# Nanobody edits against a Methanofollis nucleotidyltransferase domain-containing protein

Target, a nucleotidyltransferase domain-containing protein from Methanofollis: METAAEAWPHVVGPLADHPAVLAIVLFGSTATGNRRPFSDIDLCIIASRPLQREEKEDLFSNSAPGFDLSLFQDLPLIIQYRVFRDGKVLFCRDEMQLQRLKGRTISRYLDFSHILRRCSERVLGECHARS

Starting nanobody binder, numbered sequentially along its chain: QVKLEESGGGLVQAGGSLRLSCAASGRTFGLSKMGWFRQTPGKERELVAAINIKIGRPHYADSVKGRFTISRDNAKSTVYLQMNSLKPEDTAVYYCAAKIFGLQYEYWGPGTQVTVSS

Folding the sequences together gives this model.
Amino acid sequence: METAAEAWPHVVGPLADHPAVLAIVLFGSTATGNRRPFSDIDLCIIASRPLQREEKEDLFSNSAPGFDLSLFQDLPLIIQYRVFRDGKVLFCRDEMQLQRLKGRTISRYLDFSHILRRCSERVLGECHARS
Amino acid sequence: QVKLEESGGGLVQAGGSLRLSCAASGRTFGLSKMGWFRQTPGKERELVAAINIKIGRPHYADSVKGRFTISRDNAKSTVYLQMNSLKPEDTAVYYCAAKIFGLQYEYWGPGTQVTVSS
């Protein structure tokens, strides 16, 4: 992959042009550039603000075959954490805002994982932790 | 974790129609795509159609465009494949599959036979 800004310009460019897009992050096993049969290129779109349904539909109208686009805010916390841990940032509009989001996401995940560890330590497996 | 149940396969004459269904159960909250693959004996599985289950955007193999329609019912965690204008070349075992964002298709149904007679 050349530079992060030049990867897949027909998909990344239109997404980055949308003013609500804070960042675009390449994620998944195909991030190494070794595609397999049925593999999608997984792009996580991070918005700077909540998007309405119509805005999501317009944004994702720029998808192309072989791509799996997801909005970061719609992902489960464990996947959000992995996007920051394992992902490669292809575009970022505001680095400080992105780093604050990363920090909050990691903190939320660590709090969640502590709760999970306490639940897994119970003998009967009847855990109702709702923190 | 995710369990897929297929239905709707069978025998049909060329030019006919079938509707396949795939219900997902279990921990479906992380799924990003569901789709239909097909396989004939001695050949690799091939993608027929897939749909992003969050935004409803479909994708089709060239061989089925205009004849097949994939759709979703998120309330039932169910994906459908409407197969119209069926040809003998469409004869295959059809598999439902699902993936989590960032991963490969790792959840597969047992498959349903579709047979299109001349």

All structures and outcomes below are computed predictions, and none has been confirmed by experiment.

## 1. Binder position 54

For lysine 54 to glutamine, the prediction is that binding is sharply up. The starting design has no reliable placement on the target. In the mutant, Gln54 of CDR2 rests against target Ser70, Leu71 and Asp74 and hydrogen-bonds to the Leu71 backbone, suggesting that its neutral amide anchors the loop. The mutant becomes the parent.

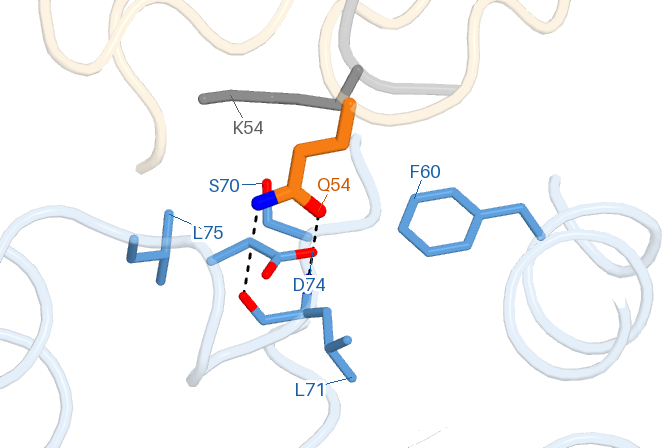
Lysine 54 to glutamine near target Ser70, Leu71 and Asp74, with the old side chain gray, the new one orange and target residues blue. Each close-up shows one of several predicted models, with close polar atoms joined by dashes; the text follows the consensus of the predictions, so the two can differ.

## 2. Binder position 30

After glycine 30 to asparagine, the predicted affinity is lower. Both residues only graze target Pro76 and Ile79 from CDR1, and a polar amide may suit that nonpolar patch poorly. The edit is dropped, although binder Gly102 gains a backbone hydrogen bond with target Ser29.

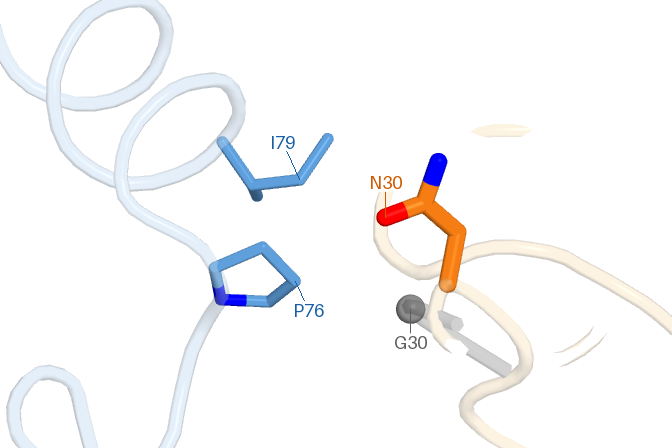
Glycine 30 to asparagine beside target Pro76 and Ile79.

## 3. Binder position 32

After serine 32 to glycine, the binder is expected to show a large loss in affinity relative to the parent. Ser32 in CDR1 hydrogen-bonds to target Asp68, whereas the mutant cannot be placed reliably. Removing the hydroxyl and loosening the backbone may both contribute. Serine stays.

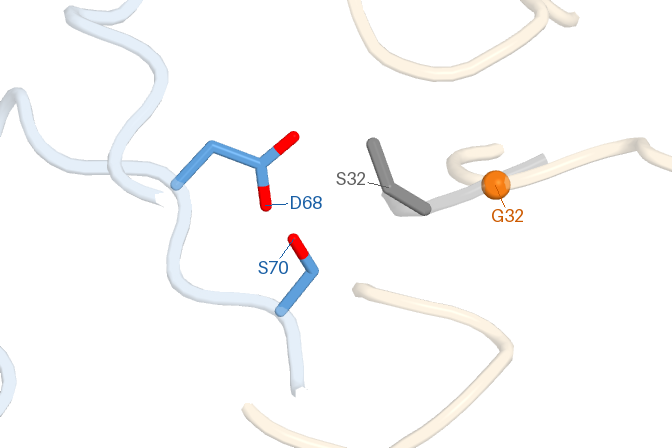
Serine 32 to glycine beside target Asp68 and Ser70.

## 4. Binder positions 55, 57 and 101

Predicted affinity (isoleucine 55 to glutamate, arginine 57 to isoleucine, phenylalanine 101 to tyrosine): essentially no departure from the parent. In CDR2, Glu55 keeps target Lys56 and Phe60 but loses Glu57 and brings like charge near Asp74. Ile57 still touches target Phe60 but loses the hydrogen bond to its backbone. In CDR3, Tyr101 shifts away from target Asp42 and Asp68 toward Pro76 and Ile79. Gains and losses may cancel, and the parent is unchanged.

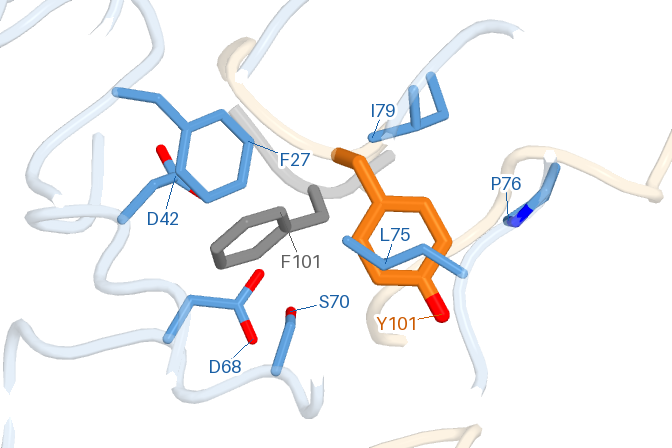
Phenylalanine 101 to tyrosine among target Phe27, Ser70, Leu75, Pro76 and Ile79.

## 5. Binder positions 101, 103 and 106

For phenylalanine 101 to tyrosine, leucine 103 to glutamate and glutamate 106 to glycine, predicted binding is up. Tyr101 keeps target Phe27, Ser70 and Leu75, trading Asp42, Leu43, Cys44 and Asp68 for the nonpolar Pro76 and Ile79. Glu103 brushes target Asp42, as leucine does, and also Arg82. Position 106 makes no lasting contact either way.

Elsewhere, binder Gly102 gains a backbone hydrogen bond with target Ser29, while binder Lys99 loses its salt bridge to Asp40 and settles against Asp68. No single edit can be credited, and all three enter the parent.

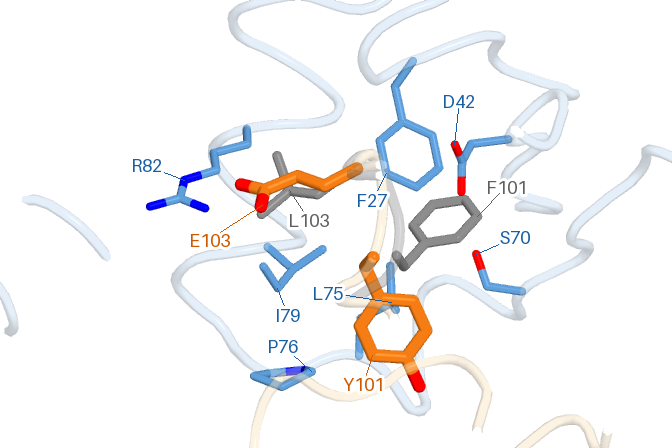
Phenylalanine 101 to tyrosine and leucine 103 to glutamate near target Phe27, Asp42, Ile79 and Arg82.

## 6. Binder position 99

After lysine 99 to arginine, the predicted affinity is much lower. This CDR3 residue keeps its salt bridges to target Asp42 and Asp68 but no longer fits closely against Asp40 and Asp68. Binder Asn52 also leaves target Phe60 and bonds to Asp68. With charge conserved, the broader guanidinium group is a plausible cause. Lysine stays.

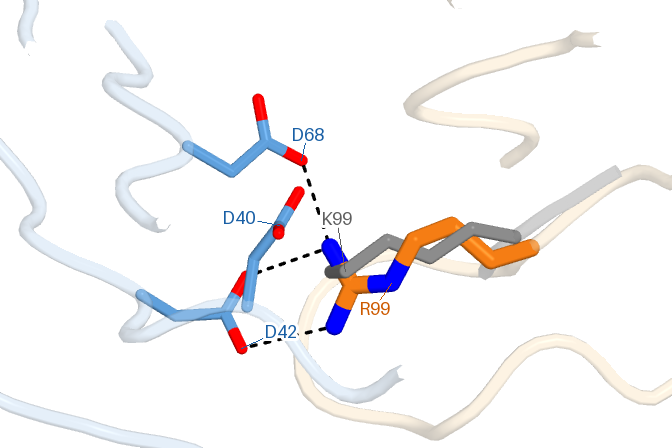
Lysine 99 to arginine among target Asp40, Asp42 and Asp68.

## 7. Binder position 104

After glutamine 104 to aspartate, the binder is expected to roughly match the parent in affinity. Asp104 keeps the CDR3 contact with target Arg36 and adds hydrogen bonds to Ser29 and Ser39, while binder Glu103 forms a salt bridge with target Arg82. The cost of shedding water may offset these polar gains. The edit is not kept.

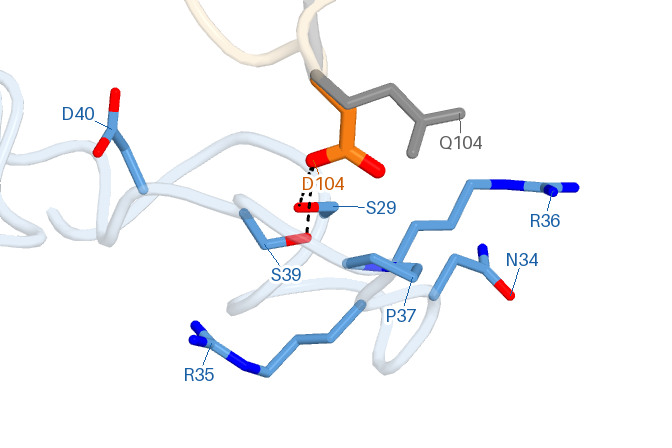
Glutamine 104 to aspartate near target Ser29, Arg36 and Ser39.

## 8. Binder position 55

Predicted affinity (isoleucine 55 to phenylalanine): a steep decline from the parent. Ile55 lies against target Arg53, Lys56, Glu57 and Phe60, and its backbone hydrogen-bonds to Arg53. Phe55 retains only Lys56 and Phe60, and binder Asn52 loses target Phe60 and its bond to the Leu69 backbone. The rigid ring probably displaces CDR2, and isoleucine stays.

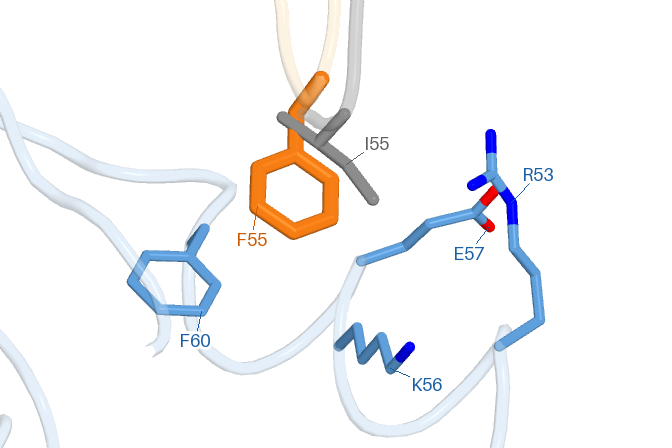
Isoleucine 55 to phenylalanine near target Arg53, Lys56, Glu57 and Phe60.

## 9. Binder position 100

For isoleucine 100 to glycine, the prediction is that binding is up. Neither residue touches the target consistently, and neighboring Lys99 loses some close contact with target Asp68, so the contacts do not explain the gain. Glycine may let CDR3 adopt its bound shape more easily. The mutant becomes the parent.

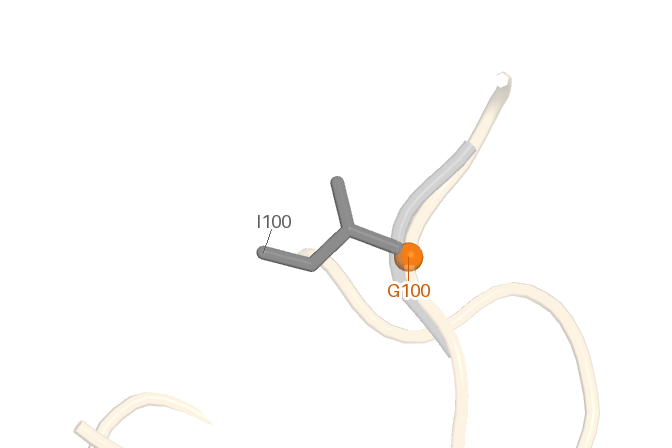
Isoleucine 100 to glycine, with no target residue close enough to be drawn.

## 10. Binder position 30

After glycine 30 to leucine, the predicted affinity is higher. Gly30 has no lasting target contact in this parent, whereas Leu30 sits against target Ile79. Leucine and asparagine are similar in size, so their opposite outcomes suggest that this patch prefers a nonpolar partner. The edit is carried forward.

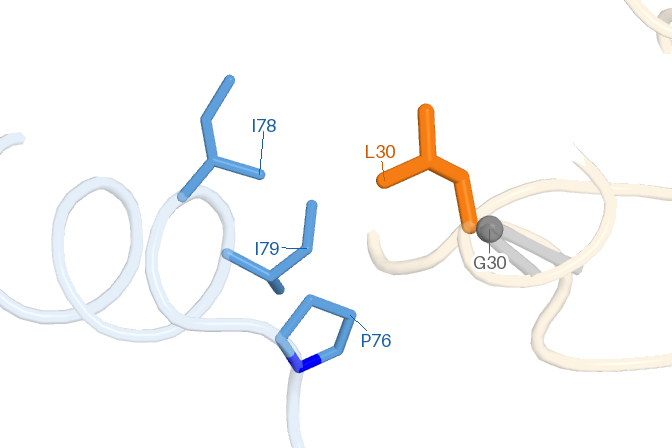
Glycine 30 to leucine near target Pro76, Ile78 and Ile79.

## 11. Binder position 102

After glycine 102 to arginine, the binder is expected to show a large loss in affinity relative to the parent. The Gly102 backbone hydrogen-bonds to target Asp42 and to the Ser29 backbone, while the mutant has no dependable binding arrangement. Such a close approach by CDR3 probably leaves little room for a side chain. Glycine stays.

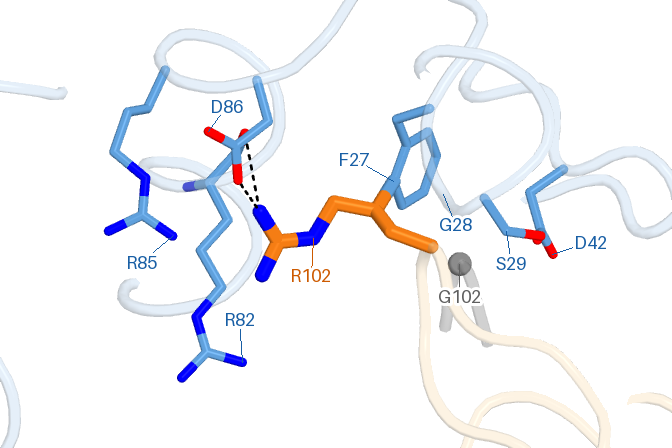
Glycine 102 to arginine near target Phe27, Gly28, Ser29 and Asp42.

## 12. Binder position 54

Predicted affinity (glutamine 54 to tyrosine): a steep decline from the parent. Tyr54 only skims target Asp74, giving up Ser70 and Leu71, including the backbone hydrogen bond. Binder Leu30, Asn52 and Ile55 also lose contacts, suggesting that the ring cannot fit where the amide does. The edit is dropped.

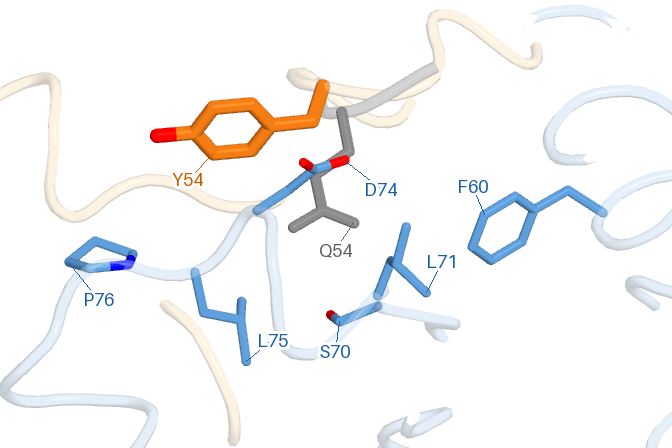
Glutamine 54 to tyrosine near target Ser70, Leu71 and Asp74.

## 13. Binder position 102

For glycine 102 to serine, predicted binding is sharply down. Ser102 touches target Phe27 but lacks glycine's hydrogen bonds to Ser29 and Asp42, and binder Lys33, Asn52 and Gln54 lose contacts too. Since both small and large replacements fare badly, the site appears to need glycine's compactness or backbone freedom. The parent is retained.

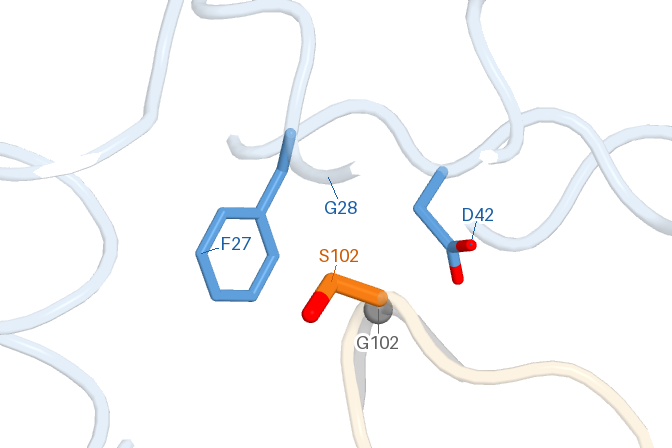
Glycine 102 to serine beside target Phe27, Gly28 and Asp42.

## 14. Binder position 99

After lysine 99 to arginine, now in a parent carrying Leu30 and Gly100, the predicted affinity is lower. The salt bridges to target Asp42 and Asp68 persist, but binder Tyr105 loses contact with target Phe38. The penalty is milder than in mutant 6, yet again suggests that shape matters alongside charge. Lysine stays.

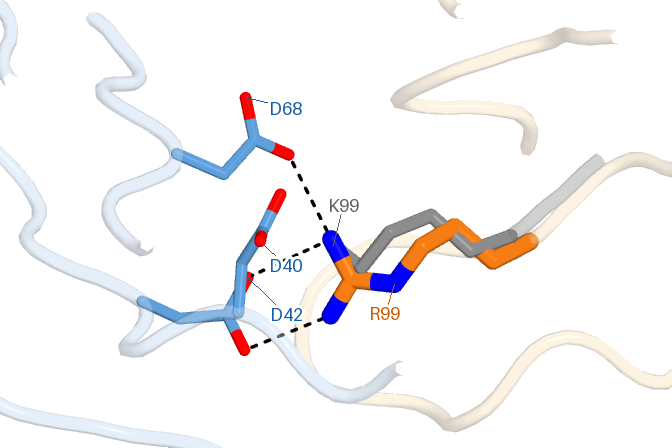
Lysine 99 to arginine beside target Asp40, Asp42 and Asp68.

## 15. Binder position 57

After arginine 57 to methionine, the binder is expected to show about the same affinity as the parent. Met57 still lies against target Phe60 but gives up Ser61 and the hydrogen bond to the Phe60 backbone. As isoleucine in mutant 4 also hints, nonpolar contact with Phe60 may suffice here. The edit is not kept.

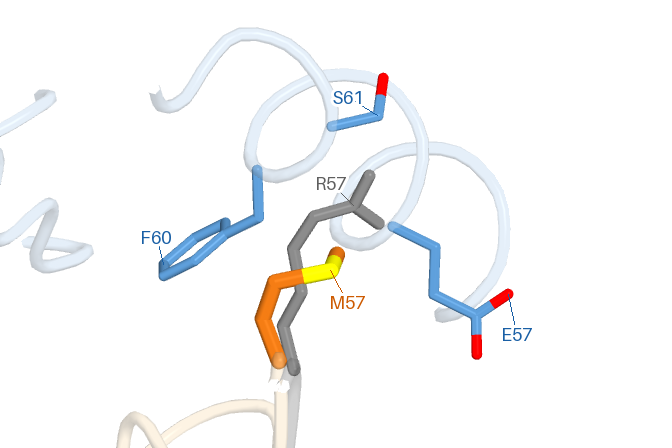
Arginine 57 to methionine near target Glu57, Phe60 and Ser61.

## 16. Binder position 54

Predicted affinity (glutamine 54 to lysine): a steep decline from the parent. The restored lysine touches only target Asp74, losing Ser70 and Leu71, and binder Asn52 loses target Phe60 and its bond to the Leu69 backbone. Opposite charge near Asp74 apparently cannot replace the amide's fit and hydrogen bond. Glutamine stays.

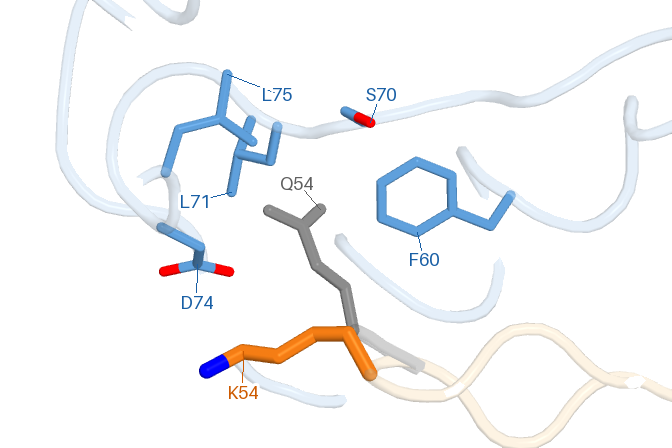
Glutamine 54 to lysine near target Ser70, Leu71 and Asp74.

## 17. Binder position 33

For lysine 33 to histidine, the prediction is that binding is sharply down. Lys33 in CDR1 forms a salt bridge with target Asp40, hydrogen-bonds to the Phe67 backbone and lies along Asp68. Histidine keeps only the Asp68 contact, probably because it is shorter and mostly uncharged. Binder Leu30, Ser32 and Phe37 also lose contacts, and the edit is dropped.

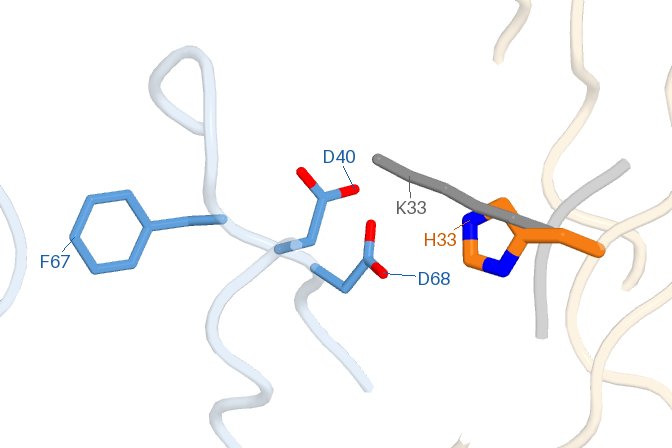
Lysine 33 to histidine near target Asp40, Phe67 and Asp68.

## 18. Binder position 105

After tyrosine 105 to phenylalanine, the predicted affinity is lower. Tyr105 in CDR3 sits firmly against target Phe38, which Phe105 only grazes. The hydroxyl may extend the contact or help position the ring, although it has no evident hydrogen bond to the target. Tyrosine stays.

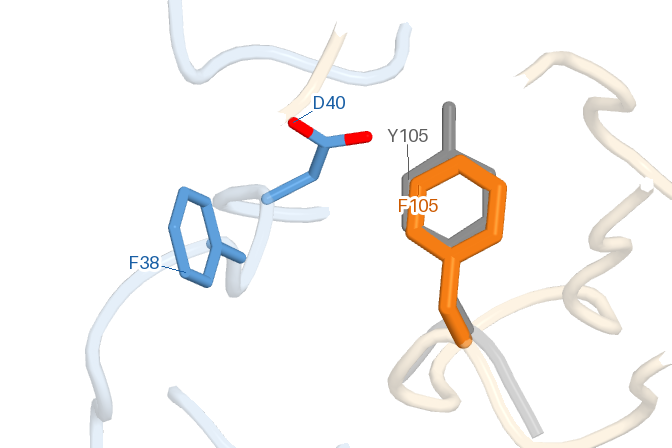
Tyrosine 105 to phenylalanine near target Phe38 and Asp40.

## The best design and what the target favors

The best design is mutant 10, which has a confidently modelled interface and is predicted to bind far better than the start. It carries Leu30, Gln54, Gly100, Tyr101, Glu103 and Gly106.

Final sequence: QVKLEESGGGLVQAGGSLRLSCAASGRTFLLSKMGWFRQTPGKERELVAAINIQIGRPHYADSVKGRFTISRDNAKSTVYLQMNSLKPEDTAVYYCAAKGYGEQYGYWGPGTQVTVSS

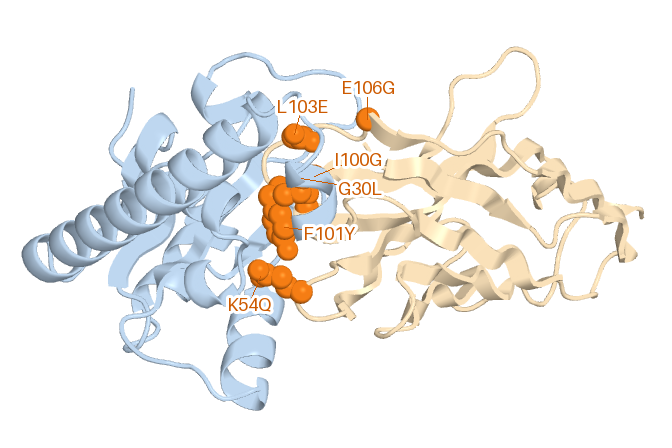
The final complex, with the target pale blue, the binder pale orange and side chains that differ from the start as orange spheres.

The predictions favor binder lysines at 33 and 99 and serine at 32 facing the target's acidic cluster of Asp40, Asp42 and Asp68. They also favor hydrogen bonds to exposed target backbone, from Gln54 to Leu71 and from Gly102 to Ser29.

Nonpolar contacts surround these polar anchors: binder Leu30 and Tyr101 meet target Ile79, Ile55 meets Phe60, and Tyr105 joins framework Phe37 and Arg45 at target Phe38. Glycine is favored at 100, while Tyr101, Glu103 and Gly106 are supported only as a group. Positions 57 and 104 tolerate the replacements tried.

The predictions argue against any side chain at binder position 102, lysine or tyrosine at 54, phenylalanine at 55 or 105, asparagine at 30, glycine at 32, histidine at 33 and arginine at 99.